Editing a nanobody against a Nocardia NIPSNAP protein

The target was a NIPSNAP family protein from an unclassified Nocardia. The site spanned helices, a loop and a strand, mixing hydrophobic patches with charged side chains.

Target sequence: MITCVVEYVIDPAEIDAFERFGRRWMDLVDRHGGTHHGYFLPSEGASDKAIALFSFASLSAYEQYRALFGVDPDFIEADRIRDESGCVLRYERTFMRPMLPDRDIN

Starting nanobody: EVQLVESGGGLVQAGGSLRLSCVASGIIISDDEMAWYRQPPGNERDWVATIYRDFILYADSVKGRFTVSRDNAKNTLYLQMNSLEPEDTATYYCWDQTNHIWGQGTLVTVSS

Modelled complex:
Amino acid sequence: MITCVVEYVIDPAEIDAFERFGRRWMDLVDRHGGTHHGYFLPSEGASDKAIALFSFASLSAYEQYRALFGVDPDFIEADRIRDESGCVLRYERTFMRPMLPDRDIN
Amino acid sequence: EVQLVESGGGLVQAGGSLRLSCVASGIIISDDEMAWYRQPPGNERDWVATIYRDFILYADSVKGRFTVSRDNAKNTLYLQMNSLEPEDTATYYCWDQTNHIWGQGTLVTVSS
Repeated sequence: MITCVVEYVIDPAEIDAFERFGRRWMDLVDRHGGTHHGYFLPSEGASDKAIALFSFASLSAYEQYRALFGVDPDFIEADRIRDESGCVLRYERTFMRPMLPDRDIN
Repeated sequence: EVQLVESGGGLVQAGGSLRLSCVASGIIISDDEMAWYRQPPGNERDWVATIYRDFILYADSVKGRFTVSRDNAKNTLYLQMNSLEPEDTATYYCWDQTNHIWGQGTLVTVSS
């Protein structure tokens, strides 16, 4: 399992657009072989920082999802929200190996 | 004026090699997430490869045959294409994903 960590610098004046972008992107990840763990938005402290976390079972699964960027209509529409609003000023993407706590199934 | 200009396309026999260049002007691409896409004749645009810093991904159809690199001093992205197959025939596009800028494309034709 591989976890994609995206750290955003956002325009705080465009937080509503960023939320629309993130909600669309959570659905896209879930529909295309991933598990989205959510967007984490400014609350206290810096007003311009956000984080998204999502995982894929393998690098191959991530590559299949990645292949849709720029060509799939739903990905293009989500990117249009970002582009037209200017809500994302910069981002950094890091791949990490998750170490998650054990949870009882029942 | 910000633009990406691809070059290096042409006609090549199967098994041959080409190197495509994507030169950026009006913007510095050294820290950008950059990608190569291709559009085969009469088909949809397909993802080929992505480079972000030291992280590089390839589509399964080109792994082991294509290599992405960049030369930050020349503000240029490259796609080295080896062991070309007729199925690689397409117009190849450079895309700056960070700034959402597409190049105009360069045609690659691979003959049997």

Residues are numbered sequentially along each chain, not by an antibody scheme. The structures and binding effects, however reasonable they look, were all computed rather than measured.

In the starting model, the binder's CDR1 reached the target's Arg66 and Arg93, while CDR2 lay across the helix bearing Leu59 and the strand bearing Phe95. CDR3 met the target's Phe69 loop and the helix around Arg82. The binder's framework also contributed, notably through Tyr37 and Trp47. Each variant was made from the best design so far, the current lead, and compared with it.

The first variant carried Y52K in CDR2, where the tyrosine had rested against the target's Arg93. It was predicted to bind far worse, and no reliable pose emerged. Replacing an aromatic ring with a positive charge beside an arginine probably exchanged good packing for repulsion.

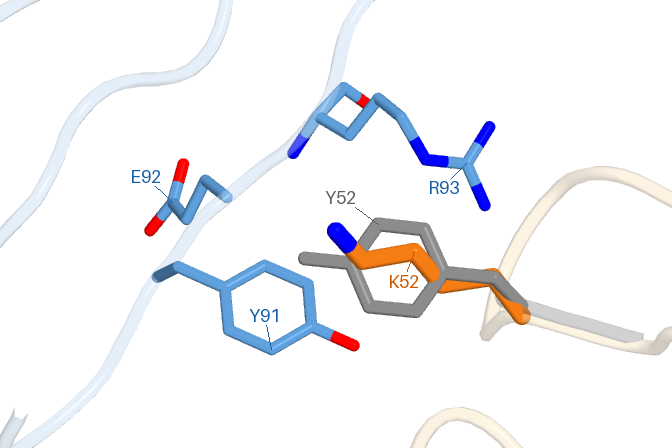
Y52K overlaid on the earlier pose, with the old side chain gray, the new one orange, and target Tyr91, Glu92 and Arg93 blue. In every panel, a dashed line is a polar contact in that particular model; some don't hold up in repeat predictions, and the text doesn't count them.

E33Q changed the CDR1 glutamate that formed salt bridges with the target's Arg66 and Arg93 and a hydrogen bond with its Tyr91. The result was a large predicted loss. The binder could not be placed with confidence, but since glutamine is nearly the same shape as glutamate, the missing charge was the likely cause.

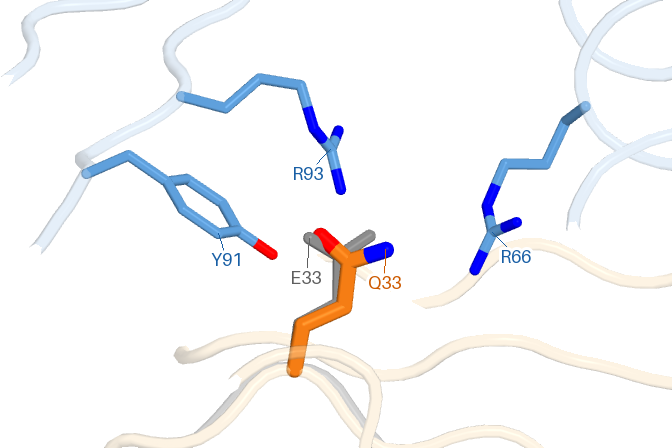
E33Q overlaid on the earlier pose, with target Arg66, Tyr91 and Arg93.

R53N and T98D came together. In CDR2, Arg53 had made a salt bridge with the target's Glu92, and in CDR3 the backbone of Thr98 had hydrogen-bonded to the target's Arg82. This variant was predicted to bind worse. Its pose was uncertain, and although losing the salt bridge may have mattered, neither edit could be singled out.

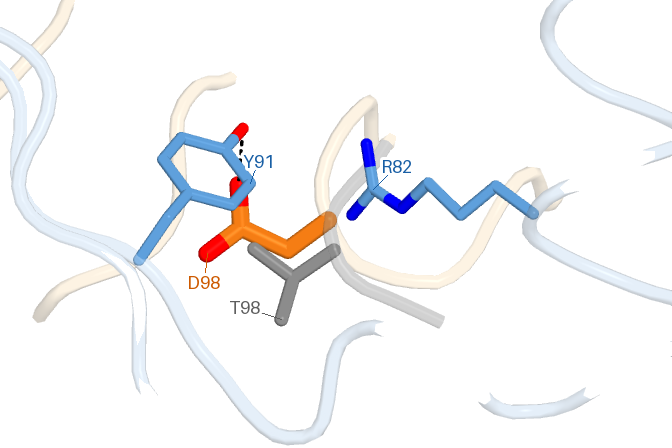
T98D beside target Arg82 and Tyr91.

F55V and L57H altered two hydrophobic CDR2 residues. Phe55 had covered the target's Leu59 and Phe95, while Leu57 lay against the target's Leu59, Tyr62 and Glu63. A predicted loss followed, with no dependable pose. A smaller side chain and a more polar one would presumably cover this patch less well.

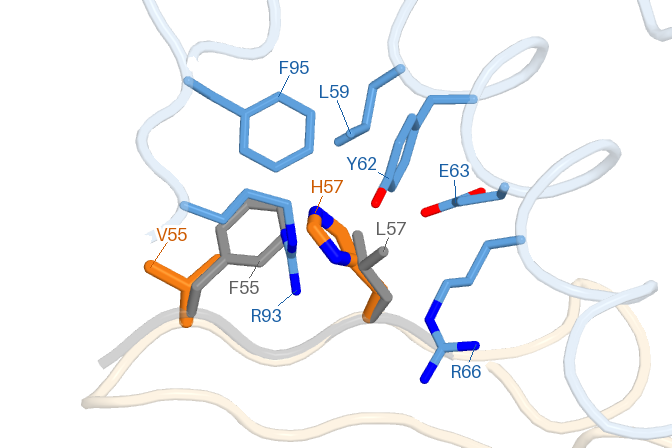
F55V and L57H overlaid on the earlier pose, with target Leu59, Tyr62, Glu63, Arg66, Arg93 and Phe95.

Y52N with F55L replaced the binder's ring on target Arg93 and its ring on target Leu59 and Phe95. Predicted binding was far worse. No convincing complex formed, perhaps because CDR2 had lost too much flat packing surface, though the share of each edit was unknown.

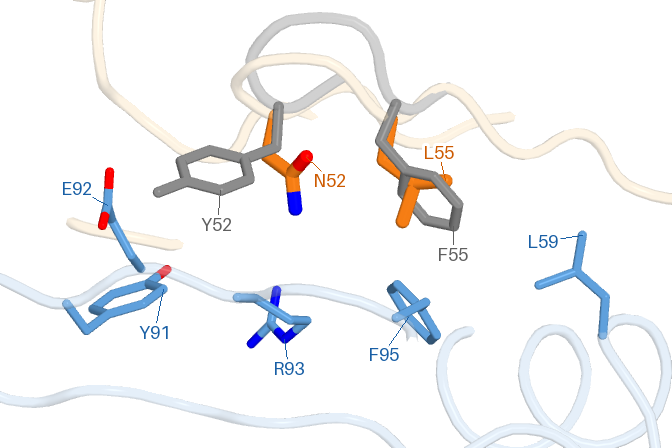
Y52N and F55L with target Leu59, Tyr91, Glu92, Arg93 and Phe95.

Q97E changed a CDR3 glutamine that hydrogen-bonded to the target's Arg66 and leaned on its Phe69. It brought a predicted gain and became the current lead. Glu97 still touched Phe69, but lacked that hydrogen bond and sat near the target's like-charged Asp79, while the binder's His100 lost a hydrogen bond to target Arg82. These contacts did not explain the gain, though extra negative charge may have suited the arginines nearby.

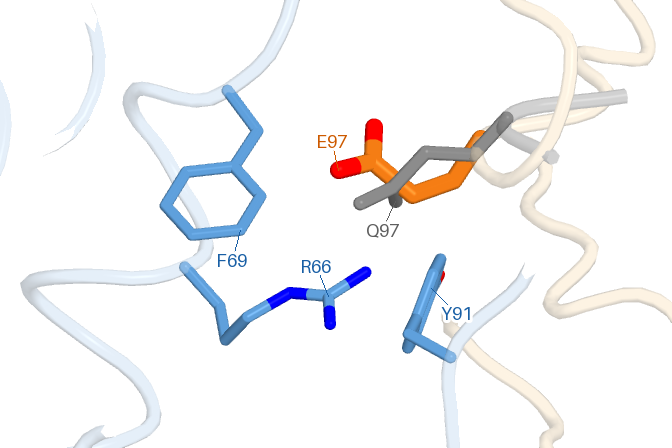
Q97E with target Arg66, Phe69 and Tyr91.

The next variant combined E33D with the reversion E97Q. The binder's Glu33 had engaged target Arg66, Tyr91 and Arg93, and its Glu97 had touched target Phe69. The pair was predicted to bind far worse. Yet Asp33 kept both salt bridges and the hydrogen bond, and the binder's Gln97 and His100 regained their earlier hydrogen bonds. Undoing Q97E probably contributed, but the contacts gave little reason for so large a drop.

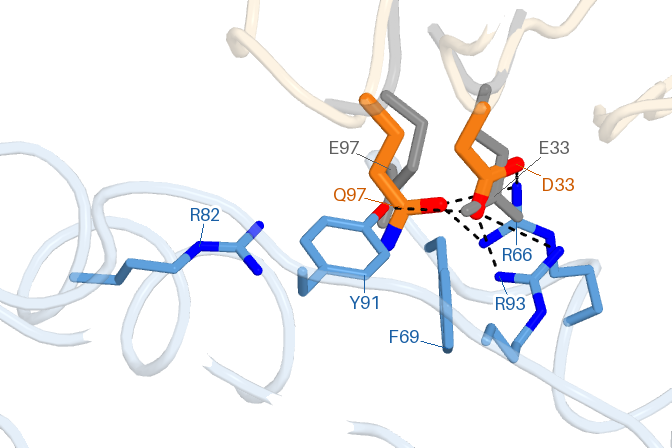
E33D and E97Q with target Arg66, Phe69, Arg82, Tyr91 and Arg93.

T50N and R53K both fell in CDR2, where Thr50 touched the target's Arg66 and Arg53 paired with the target's Glu92. Predicted to bind better, this variant became the current lead, with Q97E retained. Asn50 still met Arg66 and Lys53 preserved the salt bridge, while the binder's Glu33 lost its bridge to Arg66. Nothing there clearly accounted for the improvement, and the credit belonged to the pair.

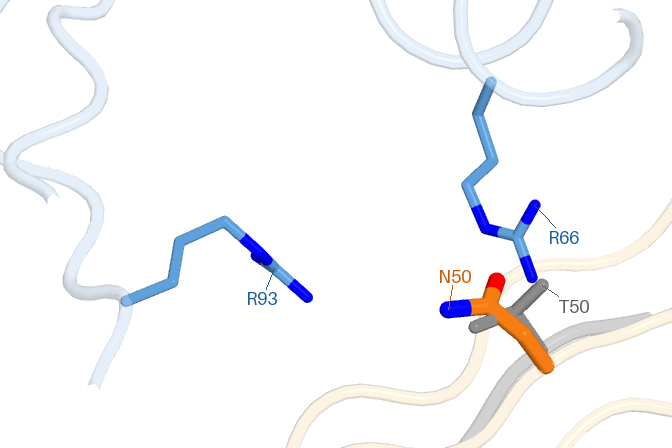
T50N beside target Arg66 and Arg93.

E33R was paired with Y52N. In the current lead, Glu33 bonded to the target's Tyr91 and Arg93, and the binder's Tyr52 lay against that arginine and hydrogen-bonded to its backbone. There was a large predicted loss, and no trustworthy pose. Putting an arginine among arginines was probably repulsive, and removing the ring may have added to the cost.

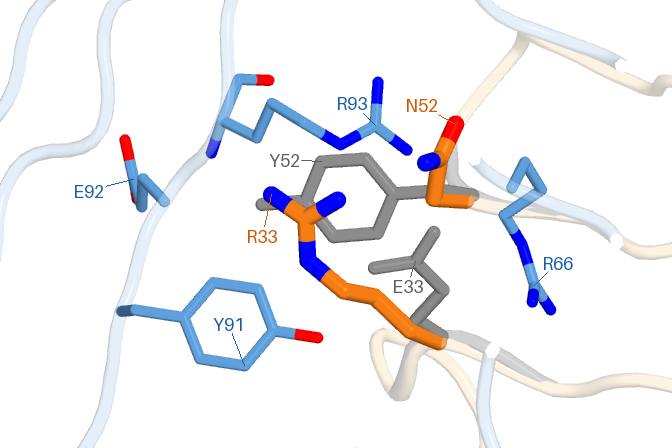
E33R and Y52N overlaid on the earlier pose, with target Arg66, Tyr91, Glu92 and Arg93.

L57M exchanged the leucine lying on the target's Leu59, Tyr62 and Glu63. Predicted binding was essentially unchanged, and the edit was not kept. Methionine held on to Tyr62 and Glu63 and reached target Arg66 in place of Leu59, apparently an even trade for a flexible hydrophobic side chain.

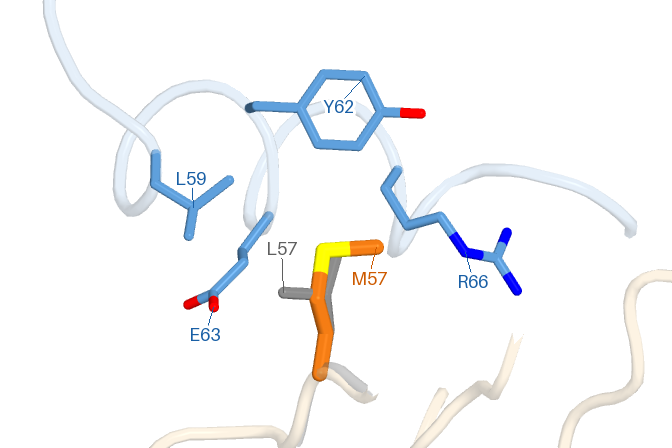
L57M with target Leu59, Tyr62, Glu63 and Arg66.

L57K and W95S changed that same leucine along with the CDR3 tryptophan that covered the target's Phe69 and Gly70. This variant was predicted to bind far worse, and its placement was unreliable. Stripping hydrophobic contact from both the helix and the loop was a plausible cause, although either edit might have sufficed.

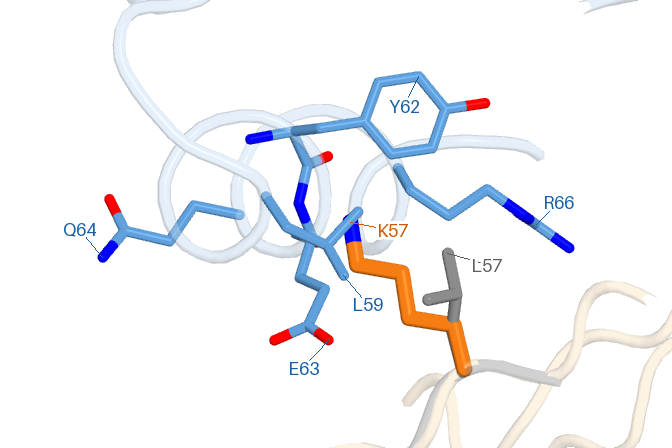
L57K overlaid on the earlier pose, with target Leu59, Tyr62, Glu63, Gln64 and Arg66.

L57Y and Y58P altered neighbors in CDR2, the leucine seated on the target helix and a tyrosine that only grazed its Glu63. A large predicted loss resulted. Tyr57 touched target Leu59 and Tyr62, and Pro58 made no lasting contact. The binder's Lys63 lost its salt bridge to target Glu63, and its Asn50 and Trp95 came away from target Arg66 and Phe69, respectively. The bulkier ring, the proline's backbone constraint, or both may have shifted the binder.

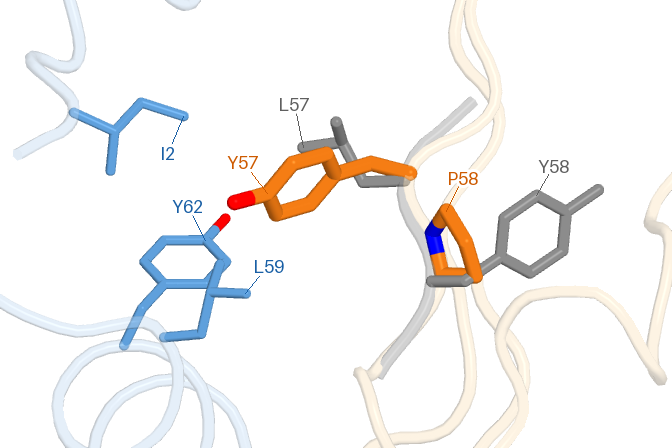
L57Y and Y58P, with the old binder overlaid on the new pose, near target Ile2, Leu59 and Tyr62.

D54S with L57E changed a CDR2 aspartate that had no persistent target contact, plus the leucine on target Leu59, Tyr62 and Glu63. Binding was predicted to be far worse. Of those partners Glu57 kept only Tyr62. The binder's Glu33 regained its bridge to target Arg66, and its Tyr52 switched its hydrogen bond from the backbone of target Arg93 to that of Tyr91. An acid on a hydrophobic patch next to Glu63 seemed the likelier problem, though it was not tested alone.

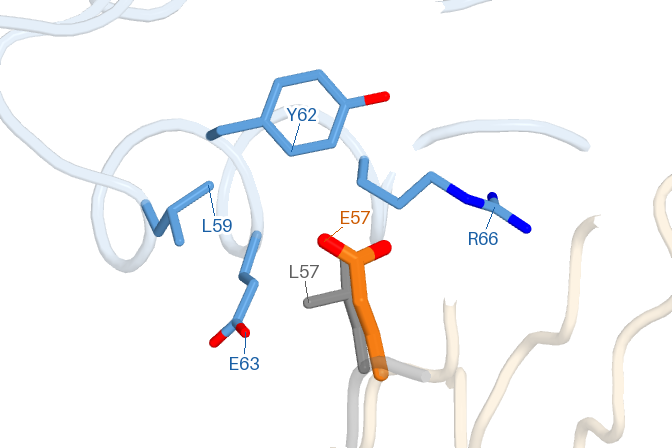
L57E with target Leu59, Tyr62, Glu63 and Arg66.

A35V enlarged a CDR1 alanine that just brushed the target's Arg66. It gave a predicted loss. Valine made no more contact than alanine had, while the binder's Asn50 and Trp95 lost their packing against target Arg66 and Phe69. Framework Arg45 left target Val71 and hydrogen-bonded to the Gly70 backbone. The branched side chain may have disturbed how its neighbors sat.

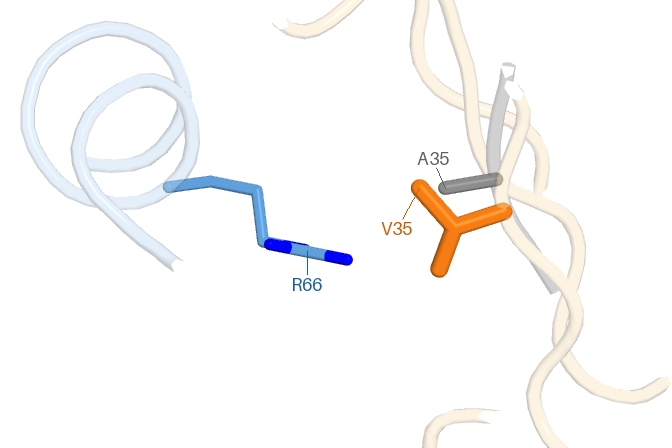
A35V beside target Arg66.

E33W put an indole in place of the carboxylate that bonded to the target's Tyr91 and Arg93. The variant was predicted to bind far worse and had no well-defined pose. Tryptophan offered no countercharge to the arginines and was probably too bulky for this polar spot.

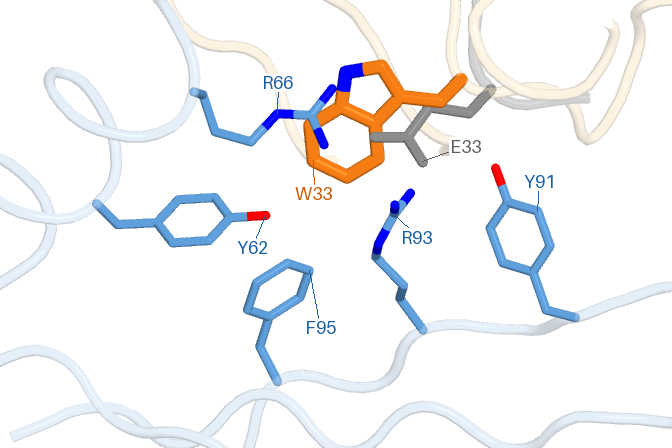
E33W with target Tyr62, Arg66, Tyr91, Arg93 and Phe95.

N99S shortened a CDR3 residue in only glancing contact with the target's Arg82. A predicted gain made this the current lead, adding N99S to T50N, R53K and Q97E. Serine was just as peripheral, but the binder's Glu33 recovered its salt bridge with target Arg66. The benefit may therefore have been indirect, perhaps through the shape of the loop.

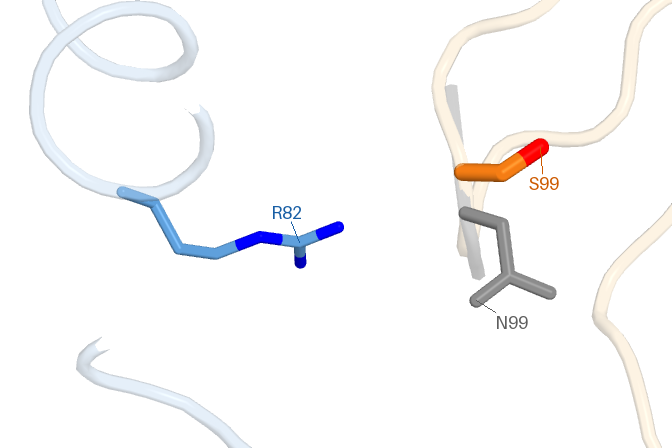
N99S beside target Arg82.

L57N placed an amide where leucine had met the target's Leu59, Tyr62 and Glu63. The predicted loss was large. Asn57 touched and hydrogen-bonded to Glu63 but no longer reached the other two. Since the side chains are similar in size, this single edit suggested that a hydrogen bond could not replace hydrophobic packing here.

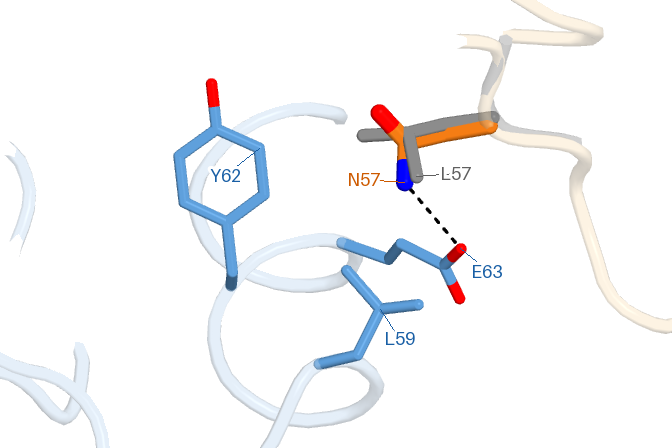
L57N with target Leu59, Tyr62 and Glu63.

Y58M replaced the CDR2 tyrosine that skimmed the target's Glu63. It was predicted to bind about as well as the current lead, which stayed in place. Methionine made equally little contact, suggesting that the ring contributed little to the interface.

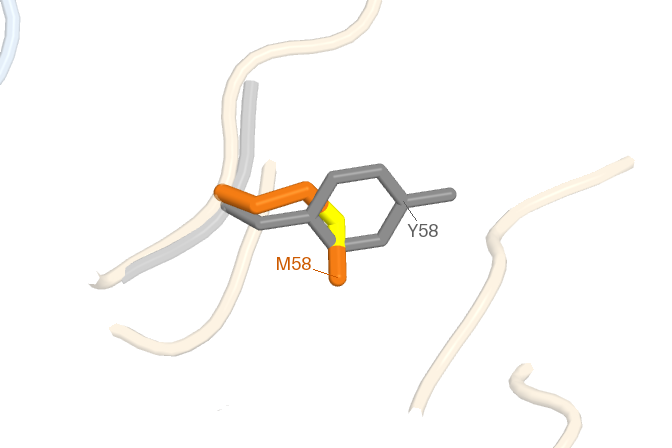
Y58M, with no target residue close enough to be drawn.

E33D, on its own, shortened the acid that bridged the target's Arg66 and Arg93 and hydrogen-bonded to its Tyr91. This variant was predicted to bind better and became the current lead. Asp33 kept both salt bridges but released Tyr91. The binder's Glu97 took up a hydrogen bond to that tyrosine and traded a salt bridge it had by then formed with Arg66 for one with Arg93, while the binder's Phe55 gained contact with target Tyr62. The two acids seemed to share the site, which could explain why E33D had fared so differently alongside Gln97, although the binder had also changed at positions 50, 53 and 99.

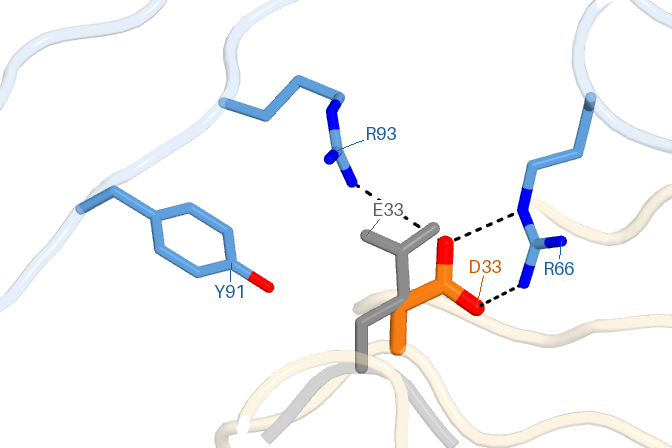
E33D with target Arg66, Tyr91 and Arg93.

That variant was the best overall, carrying E33D, T50N, R53K, Q97E and N99S. It was predicted to bind far better than the starting nanobody, and its interface was modelled with confidence.

Final nanobody: EVQLVESGGGLVQAGGSLRLSCVASGIIISDDDMAWYRQPPGNERDWVANIYKDFILYADSVKGRFTVSRDNAKNTLYLQMNSLEPEDTATYYCWDETSHIWGQGTLVTVSS

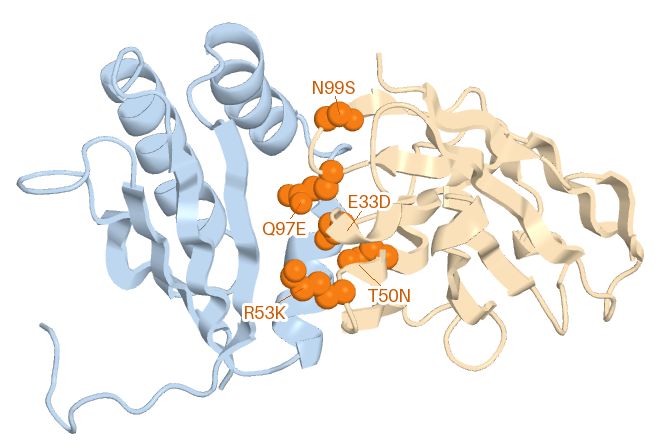
The whole final complex, with the target pale blue, the binder pale orange, and side chains that differ from the start as orange spheres.

Against this target, the predictions favor acids at binder positions 33 and 97, facing the target's Arg66, Tyr91 and Arg93, with Asp33 and Glu97 the best pairing tried. They also favor hydrophobic cover for the target's Leu59, Tyr62 and Phe95, supplied by leucine or methionine at binder position 57 together with Phe55. The binder's Tyr52 is worth keeping against target Arg93, as is its Trp95 on the Phe69 loop and a positive charge at 53 opposite target Glu92, although positions 53, 55 and 95 were only edited in combinations. Asn50 with Lys53, and Ser99, are favored in the binder for less obvious reasons. Its His100 and framework contacts completed the interface but were never edited.

The predictions argue against a neutral or positive residue at binder position 33, lysine at 52, polar or charged side chains at 57, valine at 35, and the combination of Tyr57 with Pro58. They favor modest edits that preserve the hydrophobic packing while refining the fit of charges around the target's arginines.